The target was a toxin from Bifidobacterium, possibly a single domain of a larger protein. The binder was a nanobody of 118 residues, numbered here sequentially along the chain shown, not by an antibody scheme. Every structure and every outcome below was computed, not measured, so real binding could differ from what is described.

Target sequence: MRFAPSAFRHGYTRQEAIYAIAHSVGDDQQGDDPEVRIYVGHPRAGSLDDDWLEVGCRERTHEVVIFHVMRLSDNWSYLLCQDREEKS

Starting design: QVQLVEYGGGSVQAGGYLRLSCVASGSISSLKFMGWYRQAPGKERELVASIDSDGSTYYADSVKGRFTISRDNAKNTVYLQMNSLKPEDTAVYYCAAEKDYYGDDSYWGQGTQVTVSS

In the starting model, the third binding loop (CDR3) and part of the framework covered a target surface rich in arginine, with a greasy patch around target Pro5 and Phe8. Framework residues Tyr37, Glu44, Arg45 and Trp108 lay against that patch, and Glu44 also formed a salt bridge with target Arg14. In CDR3, Glu98 hydrogen-bonded to target Ser6, Tyr101 lay on target Ser6 and Arg9, and Tyr102 covered target Gln30 and Phe67. Asp104 paired with target Arg60, and Ser106 hydrogen-bonded to target Arg2. The first and second binding loops (CDR1 and CDR2) contributed little steady contact.

## Step 1: Tyr102, Gly103 and Ser106

The mutations were tyrosine 102 to threonine, glycine 103 to asparagine and serine 106 to glycine, all in CDR3. Together they were expected to reduce affinity, and the parent was kept. In the parent, Tyr102 packed against target Gln30 and Phe67, while Ser106 touched target Ala4 and hydrogen-bonded to target Arg2. The variant could not be placed with confidence, so its new contacts are unknown. Threonine offers less surface than tyrosine for covering Phe67, which may have contributed.

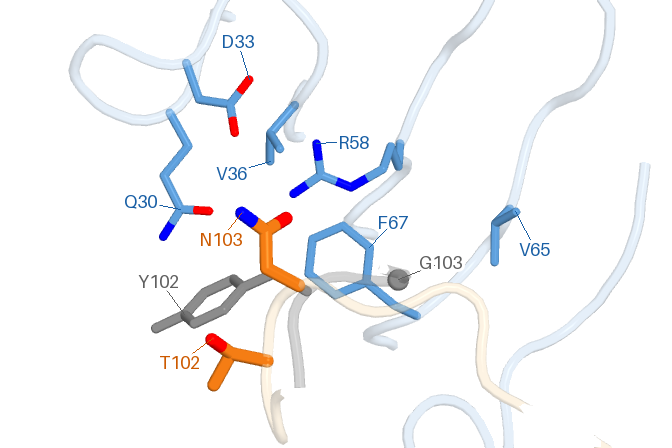
Tyrosine 102 to threonine and glycine 103 to asparagine, with the old side chains in gray, the new ones in orange and target residues including Gln30, Arg58 and Phe67 in blue. Each close-up shows one of several predicted models, with close polar atoms joined by dashes; only those that persist from model to model count as bonds in the text.

## Step 2: Glu98 and Asp104

Glutamate 98 was changed to leucine and aspartate 104 to tyrosine. The calculation strongly disfavored this pair, leaving the parent unchanged. Glu98 had packed on target Pro5 and Ser6 and hydrogen-bonded to both the side chain and the backbone of Ser6; Asp104 had held a salt bridge with target Arg60. No reliable pose emerged for the variant. Leucine's side chain cannot form hydrogen bonds, a likely part of the loss, though the two mutations were not separated.

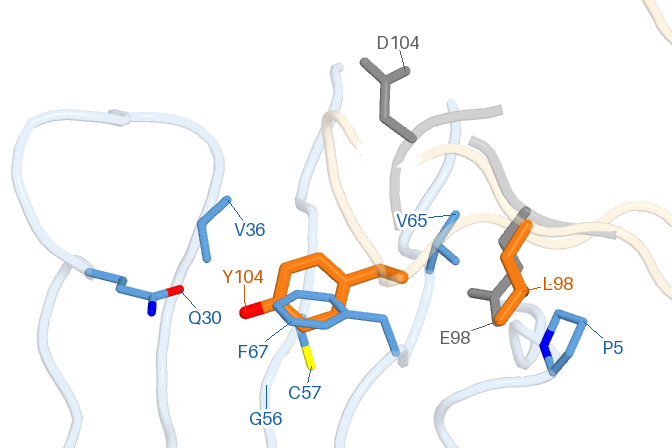
Glutamate 98 to leucine and aspartate 104 to tyrosine, shown near target Pro5, Val65 and Phe67.

## Step 3: Glu98 and Tyr102

This step combined glutamate 98 to leucine with tyrosine 102 to isoleucine. By the model, the variant was much less likely to bind, and the parent stayed in place. Glu98 again gave up its place beside target Ser6, and Tyr102 its aromatic cover over target Phe67. The model gave no trustworthy position for either replacement. The missing hydrogen-bonding group at 98 is again a plausible cause, but the share owed to isoleucine cannot be told.

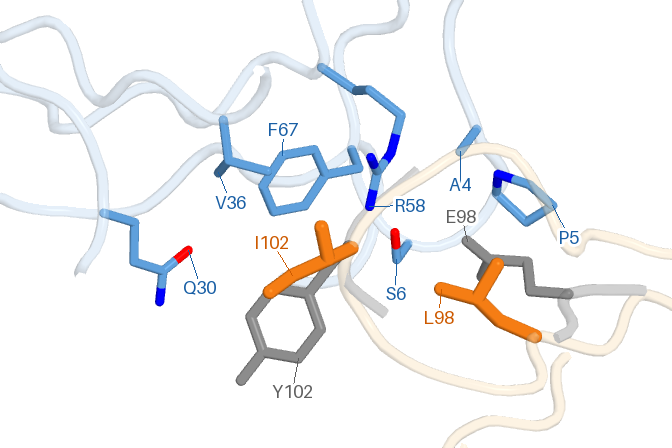
Glutamate 98 to leucine and tyrosine 102 to isoleucine, shown with target Pro5, Ser6, Gln30 and Phe67.

## Step 4: Asp104, Asp105 and Ser106

Aspartate 104 became tyrosine, aspartate 105 became threonine and serine 106 became aspartate. A large loss of affinity was predicted, so the parent was retained. Asp104 had paired with target Arg60 and Ser106 had contacted target Arg2 and Ala4, whereas Asp105 had no steady target contact. The binding pose became uncertain. Tyrosine's bulk at 104 may have fitted poorly, but nothing here isolates one mutation from the others.

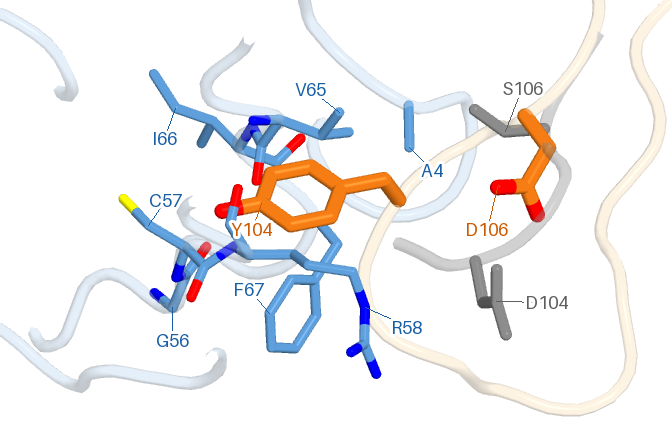
Aspartate 104 to tyrosine and serine 106 to aspartate, shown near target Ala4, Arg58 and Val65.

## Step 5: Asp52 and Ser56

In CDR2, aspartate 52 was changed to glutamate and serine 56 to threonine. The calculation was indifferent, rating the variant about level with the parent, which was not replaced. Neither position had a steady target contact before or after. Both mutations were conservative, keeping the acid at 52 and the hydroxyl at 56, which fits the absence of any clear effect.

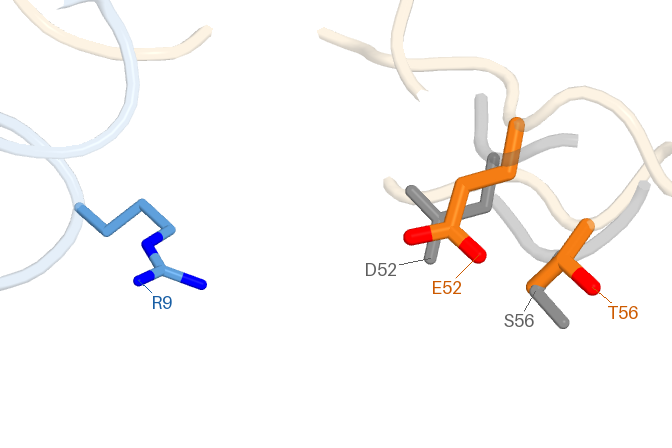
Aspartate 52 to glutamate and serine 56 to threonine, shown with target Arg9.

## Step 6: Phe33 and Gly103

Phenylalanine 33 in CDR1 was changed to serine, and glycine 103 to asparagine. This was expected to reduce affinity severely, and the parent was kept. Phe33 had only grazed target Pro5, and Gly103 lay close to target Arg58, Val65 and Phe67 without firm contact. The model did not settle on a dependable pose. Asparagine adds bulk where glycine had none, so crowding is possible, though the loss of the aromatic ring at 33 may also have mattered.

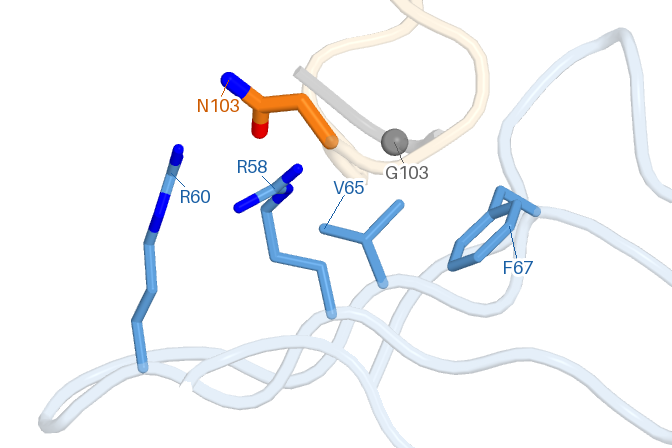
Glycine 103 to asparagine, shown with target Arg58, Arg60, Val65 and Phe67.

## Step 7: Tyr101

A single mutation was made, tyrosine 101 to phenylalanine. The calculation favored it plainly, and the variant became the new parent. Residue 101 packed on target Ser6 and Arg9 both before and after, so the contact list itself did not change. The two side chains differ only by a hydroxyl group, and that group had no recorded hydrogen bond to the target. Dropping a polar group with no partner may explain the gain.

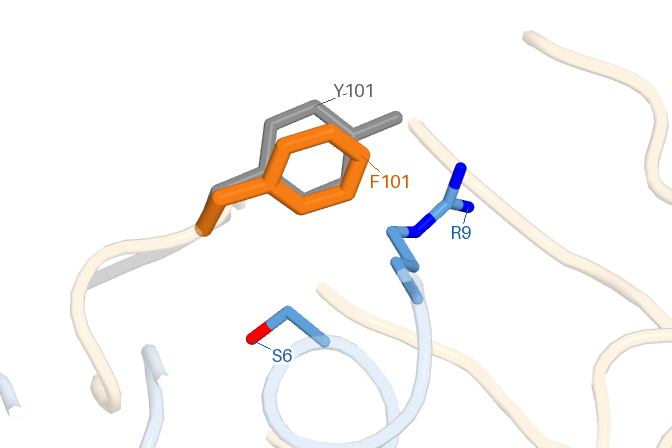
Tyrosine 101 to phenylalanine, shown with target Ser6 and Arg9.

## Step 8: Phe101, Asp105 and Ser106

Phenylalanine 101 was returned to tyrosine, aspartate 105 was changed to threonine and serine 106 to glutamate. By the model this variant was far less likely to bind, and the parent with Phe101 was carried on. Ser106 had hydrogen-bonded to target Arg2 and packed on target Ala4; Asp105 had touched nothing steadily. The new arrangement could not be modelled with confidence. Glutamate is much larger than serine and may have been hard to fit beside Ala4, but the three mutations were tested only together.

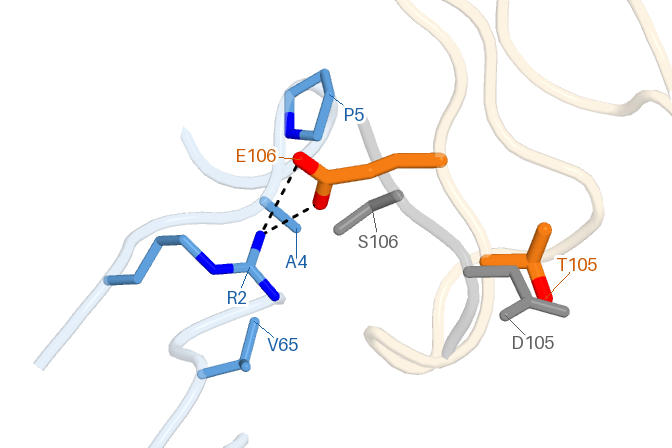
Serine 106 to glutamate and aspartate 105 to threonine, shown with target Arg2, Ala4, Pro5 and Val65.

## Step 9: Thr57, Tyr58 and Asp104

Threonine 57 was changed to isoleucine and tyrosine 58 to glycine, both in CDR2, along with aspartate 104 to lysine in CDR3. The combination was expected to enhance affinity, and it became the parent. Positions 57 and 58 had no steady target contact in either model. Asp104 had packed on target Arg58 and paired with target Arg60; Lys104 kept the packing but lost the salt bridge, and Phe101 lost its contacts with target Ser6 and Arg9. The contacts therefore do not explain the gain, nor show which mutation produced it.

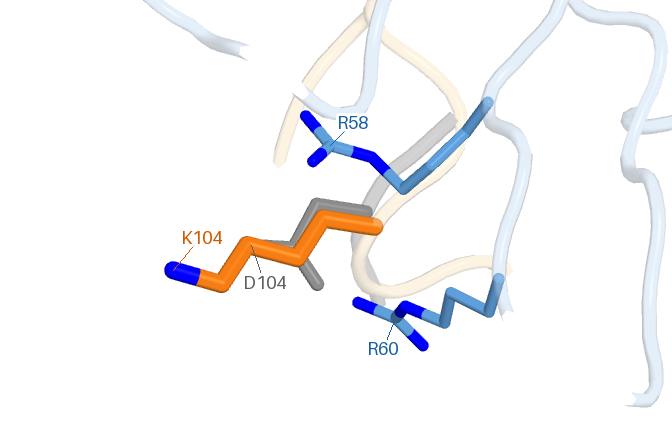
Aspartate 104 to lysine, shown with target Arg58 and Arg60.

## Step 10: Gly103 and Lys104

Next came glycine 103 to serine and lysine 104 to alanine. The calculation disfavored them heavily, and the parent was unchanged. Lys104 had packed along target Arg58, and Gly103 had sat close to target Arg58, Val65 and Phe67. No confident placement was found for the pair. Alanine is too short to replace lysine's long chain against Arg58, which may account for some of the loss.

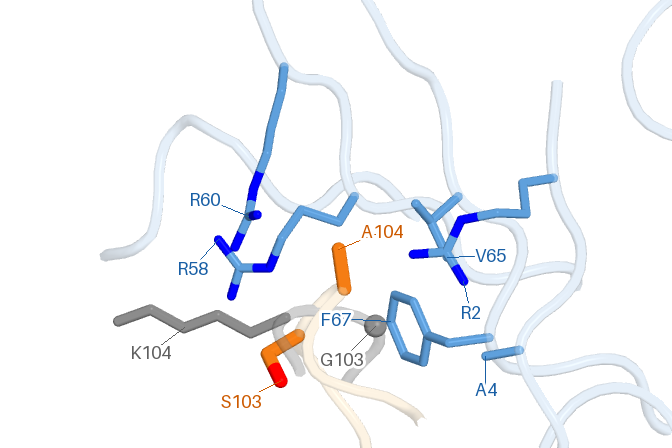
Lysine 104 to alanine and glycine 103 to serine, shown with target Arg58, Arg60, Val65 and Phe67.

## Step 11: Gly58, Lys104 and Ser106

Glycine 58 was returned to tyrosine, lysine 104 to aspartate, and serine 106 was changed to aspartate. Predicted affinity fell sharply, so the parent remained. Yet the model showed new salt bridges, from Asp104 to target Arg60 and from Asp106 to target Arg2, with Asp106 also packing on target Ala4 and Pro5. Elsewhere, Glu44 lost its hydrogen bond to the backbone of target Arg14. That single loss does not obviously outweigh the added charge pairs, so the result is not explained by the contacts.

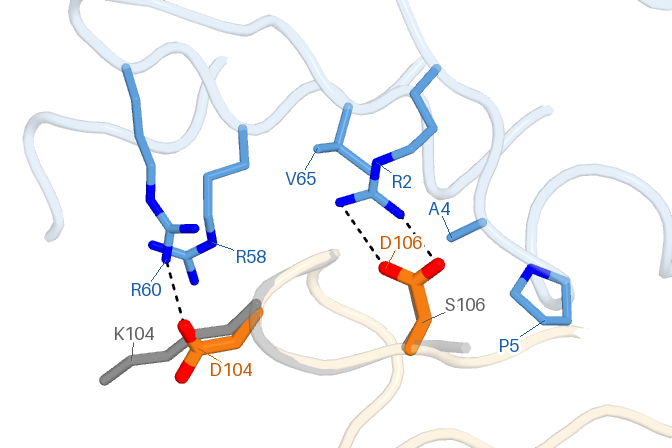
Serine 106 to aspartate and lysine 104 to aspartate, shown with target Arg2, Pro5, Arg58 and Arg60.

## Step 12: Glu98

Glutamate 98 was mutated alone, to glycine. This was expected to reduce affinity greatly, and the parent was kept. Glu98 had packed on target Pro5 and Ser6 and hydrogen-bonded to the side chain and backbone of Ser6. The variant had no dependable pose. Glycine has no side chain with which to make any of these contacts, and because nothing else was changed, the predicted loss belongs to this position.

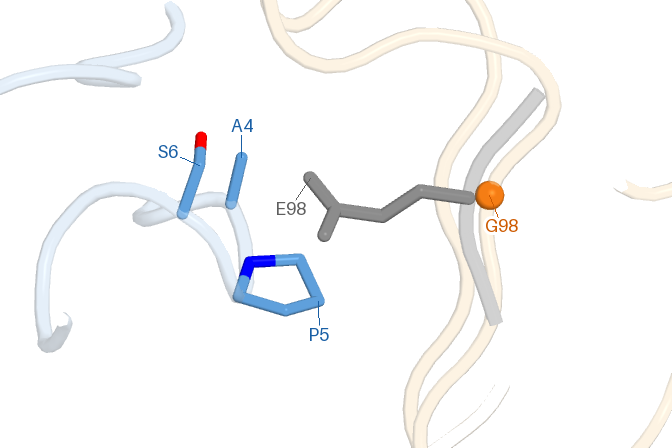
Glutamate 98 to glycine, shown with target Ala4, Pro5 and Ser6.

## Step 13: Glu98, Phe101 and Tyr102

The mutations were glutamate 98 to glutamine, phenylalanine 101 to tyrosine and tyrosine 102 to leucine. By the model, the result was much less likely to bind, and the parent stood. Gln98 kept every listed contact with target Pro5 and Ser6, and Leu102 kept its packing on target Phe67 and its backbone hydrogen bond to target Arg58. Phe33 even gained contact with target Pro5. The visible cost was at Glu44, which lost its packing on target Phe8 and Arg14 and its hydrogen bond to the Arg14 backbone. This may have contributed, but which mutation caused it is unclear.

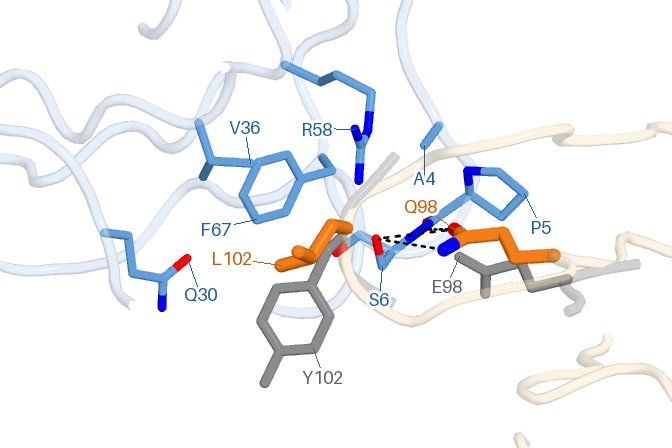
Glutamate 98 to glutamine and tyrosine 102 to leucine, shown with target Pro5, Ser6, Arg58 and Phe67.

## Step 14: Glu98 and Tyr102

Glutamate 98 was changed to tyrosine and tyrosine 102 to phenylalanine. The calculation strongly disfavored the variant, and the parent was not replaced. Glu98 had made its usual hydrogen bonds to target Ser6, while Tyr102 had packed on target Phe67. The model left the new contacts unresolved. Tyrosine is larger than glutamate and uncharged, so it may have been a poor substitute beside Ser6; the effect of phenylalanine at 102 cannot be judged separately.

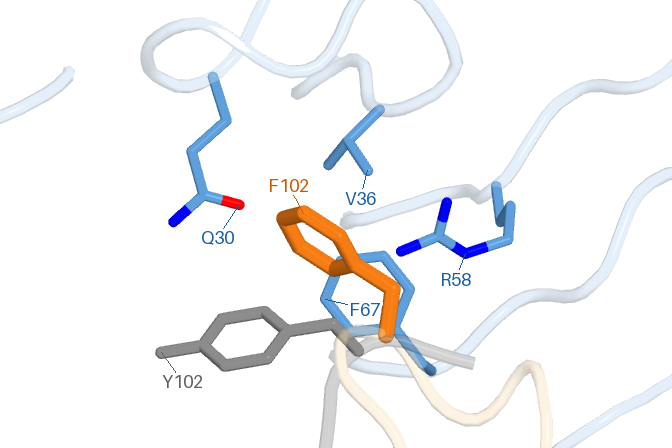
Tyrosine 102 to phenylalanine, shown with target Gln30, Val36, Arg58 and Phe67.

## Step 15: Glu98 and Gly103

Here glutamate 98 became histidine and glycine 103 became glutamine. A large reduction in affinity was predicted, and the parent was retained. The mutations replaced the acid beside target Ser6 and added a long side chain near target Arg58, Val65 and Phe67. Neither new residue could be placed reliably. Histidine lacks glutamate's negative charge and glutamine adds bulk at 103; either could have hurt.

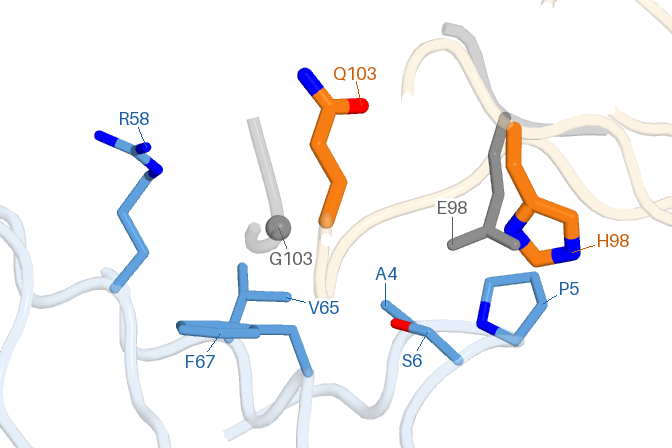
Glutamate 98 to histidine and glycine 103 to glutamine, shown with target Pro5, Ser6, Arg58 and Phe67.

## Step 16: Phe33 and Asp52

Phenylalanine 33 was changed to histidine and aspartate 52 to glutamate. The pair was favored by the calculation and became the parent. Neither position had held a steady target contact, but His33 now hydrogen-bonded to target Arg9 and Glu52 formed a salt bridge with it. Tyr37 lost its hydrogen bond to the backbone of target Pro5. A negative charge and a polar ring suit a positively charged arginine, which probably outweighed that loss.

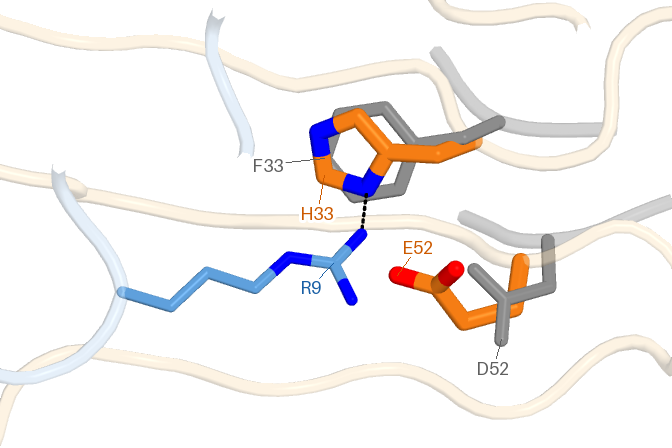
Phenylalanine 33 to histidine and aspartate 52 to glutamate, shown with target Arg9.

## Step 17: Lys104 and Ser106

Lysine 104 was changed to valine and serine 106 to threonine. The variant was less likely to bind, by the model, and the parent was kept. Val104 still packed on target Arg58, while Thr106 packed on target Ala4 and Pro5 and hydrogen-bonded to target Arg2. Phe101 also regained contact with target Ser6. With contacts maintained or added, the listed interactions do not account for the decline.

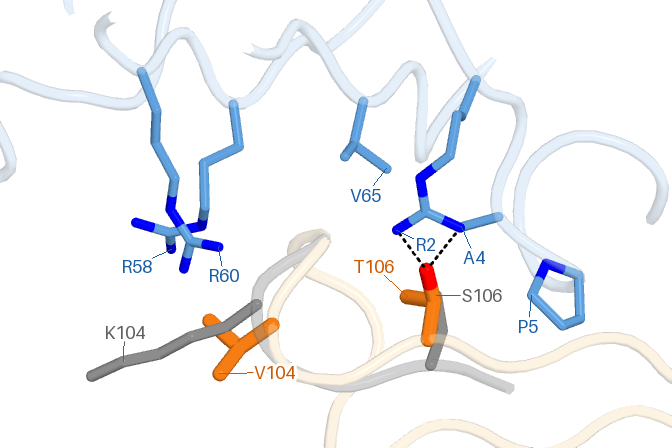
Serine 106 to threonine and lysine 104 to valine, shown with target Arg2, Ala4, Pro5 and Arg58.

## Step 18: Gly103, Lys104 and Ser106

Glycine 103 was changed to asparagine, lysine 104 to arginine and serine 106 to proline. Affinity was expected to drop severely, and the parent was unchanged. Lys104 had packed on target Arg58 and Ser106 on target Ala4; the variant's pose was too uncertain to show what replaced them. Arginine preserved the positive charge at 104, so loss of charge there cannot be the reason. Added bulk at 103 remains possible.

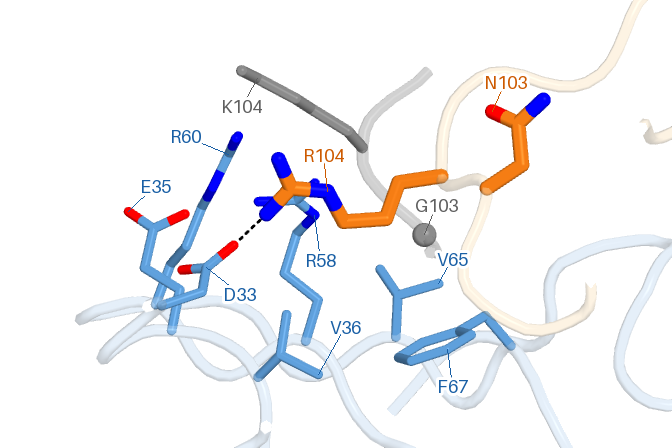
Lysine 104 to arginine and glycine 103 to asparagine, shown with target Arg58, Arg60, Val65 and Phe67.

## The final design

The best design was the parent from step 16, carrying histidine 33, glutamate 52, isoleucine 57, glycine 58, phenylalanine 101 and lysine 104. It was predicted to bind far better than the starting design, although its modelled interface was only moderately confident.

Final design: QVQLVEYGGGSVQAGGYLRLSCVASGSISSLKHMGWYRQAPGKERELVASIESDGSIGYADSVKGRFTISRDNAKNTVYLQMNSLKPEDTAVYYCAAEKDFYGKDSYWGQGTQVTVSS

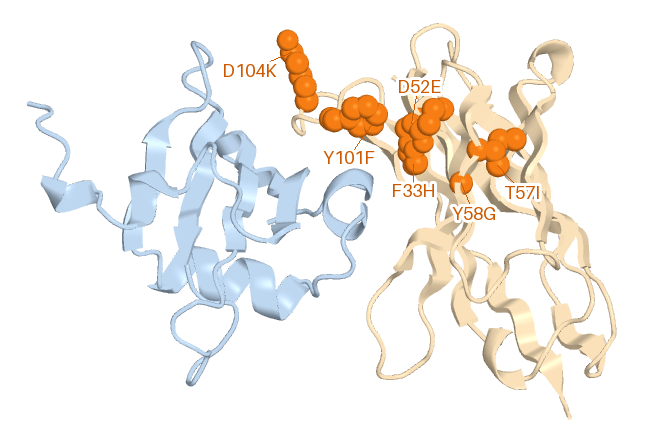
The whole final complex, with the target in pale blue, the binder in pale orange and the side chains that differ from the start as orange spheres.

## What this target wants from a binder

The predictions favored a glutamate at position 98, beside target Pro5 and Ser6. Every replacement tried there lost heavily, and glycine did so alone; even glutamine, which kept the contacts, came in a losing combination. Near target Arg9, an acid at 52 and a polar ring at 33 looked favorable as a pair, while phenylalanine at 101 was favored over tyrosine on its own.

The framework residues Tyr37, Glu44, Arg45 and Trp108 covered the greasy patch around target Pro5 and Phe8, with Glu44 also answering the charge of target Arg14. They were never mutated, so their importance is inferred from contacts. An aromatic tyrosine at 102 suited target Phe67, and no substitute there was part of a gain, though none was tested alone.

Lysine was favored at 104 within its winning combination, despite the nearby arginines, and the contacts do not say why. The predictions advise against adding a side chain at glycine 103 or replacing serine 106: all such variants lost, but always alongside other mutations. New contacts alone were no guarantee of a better predicted binder.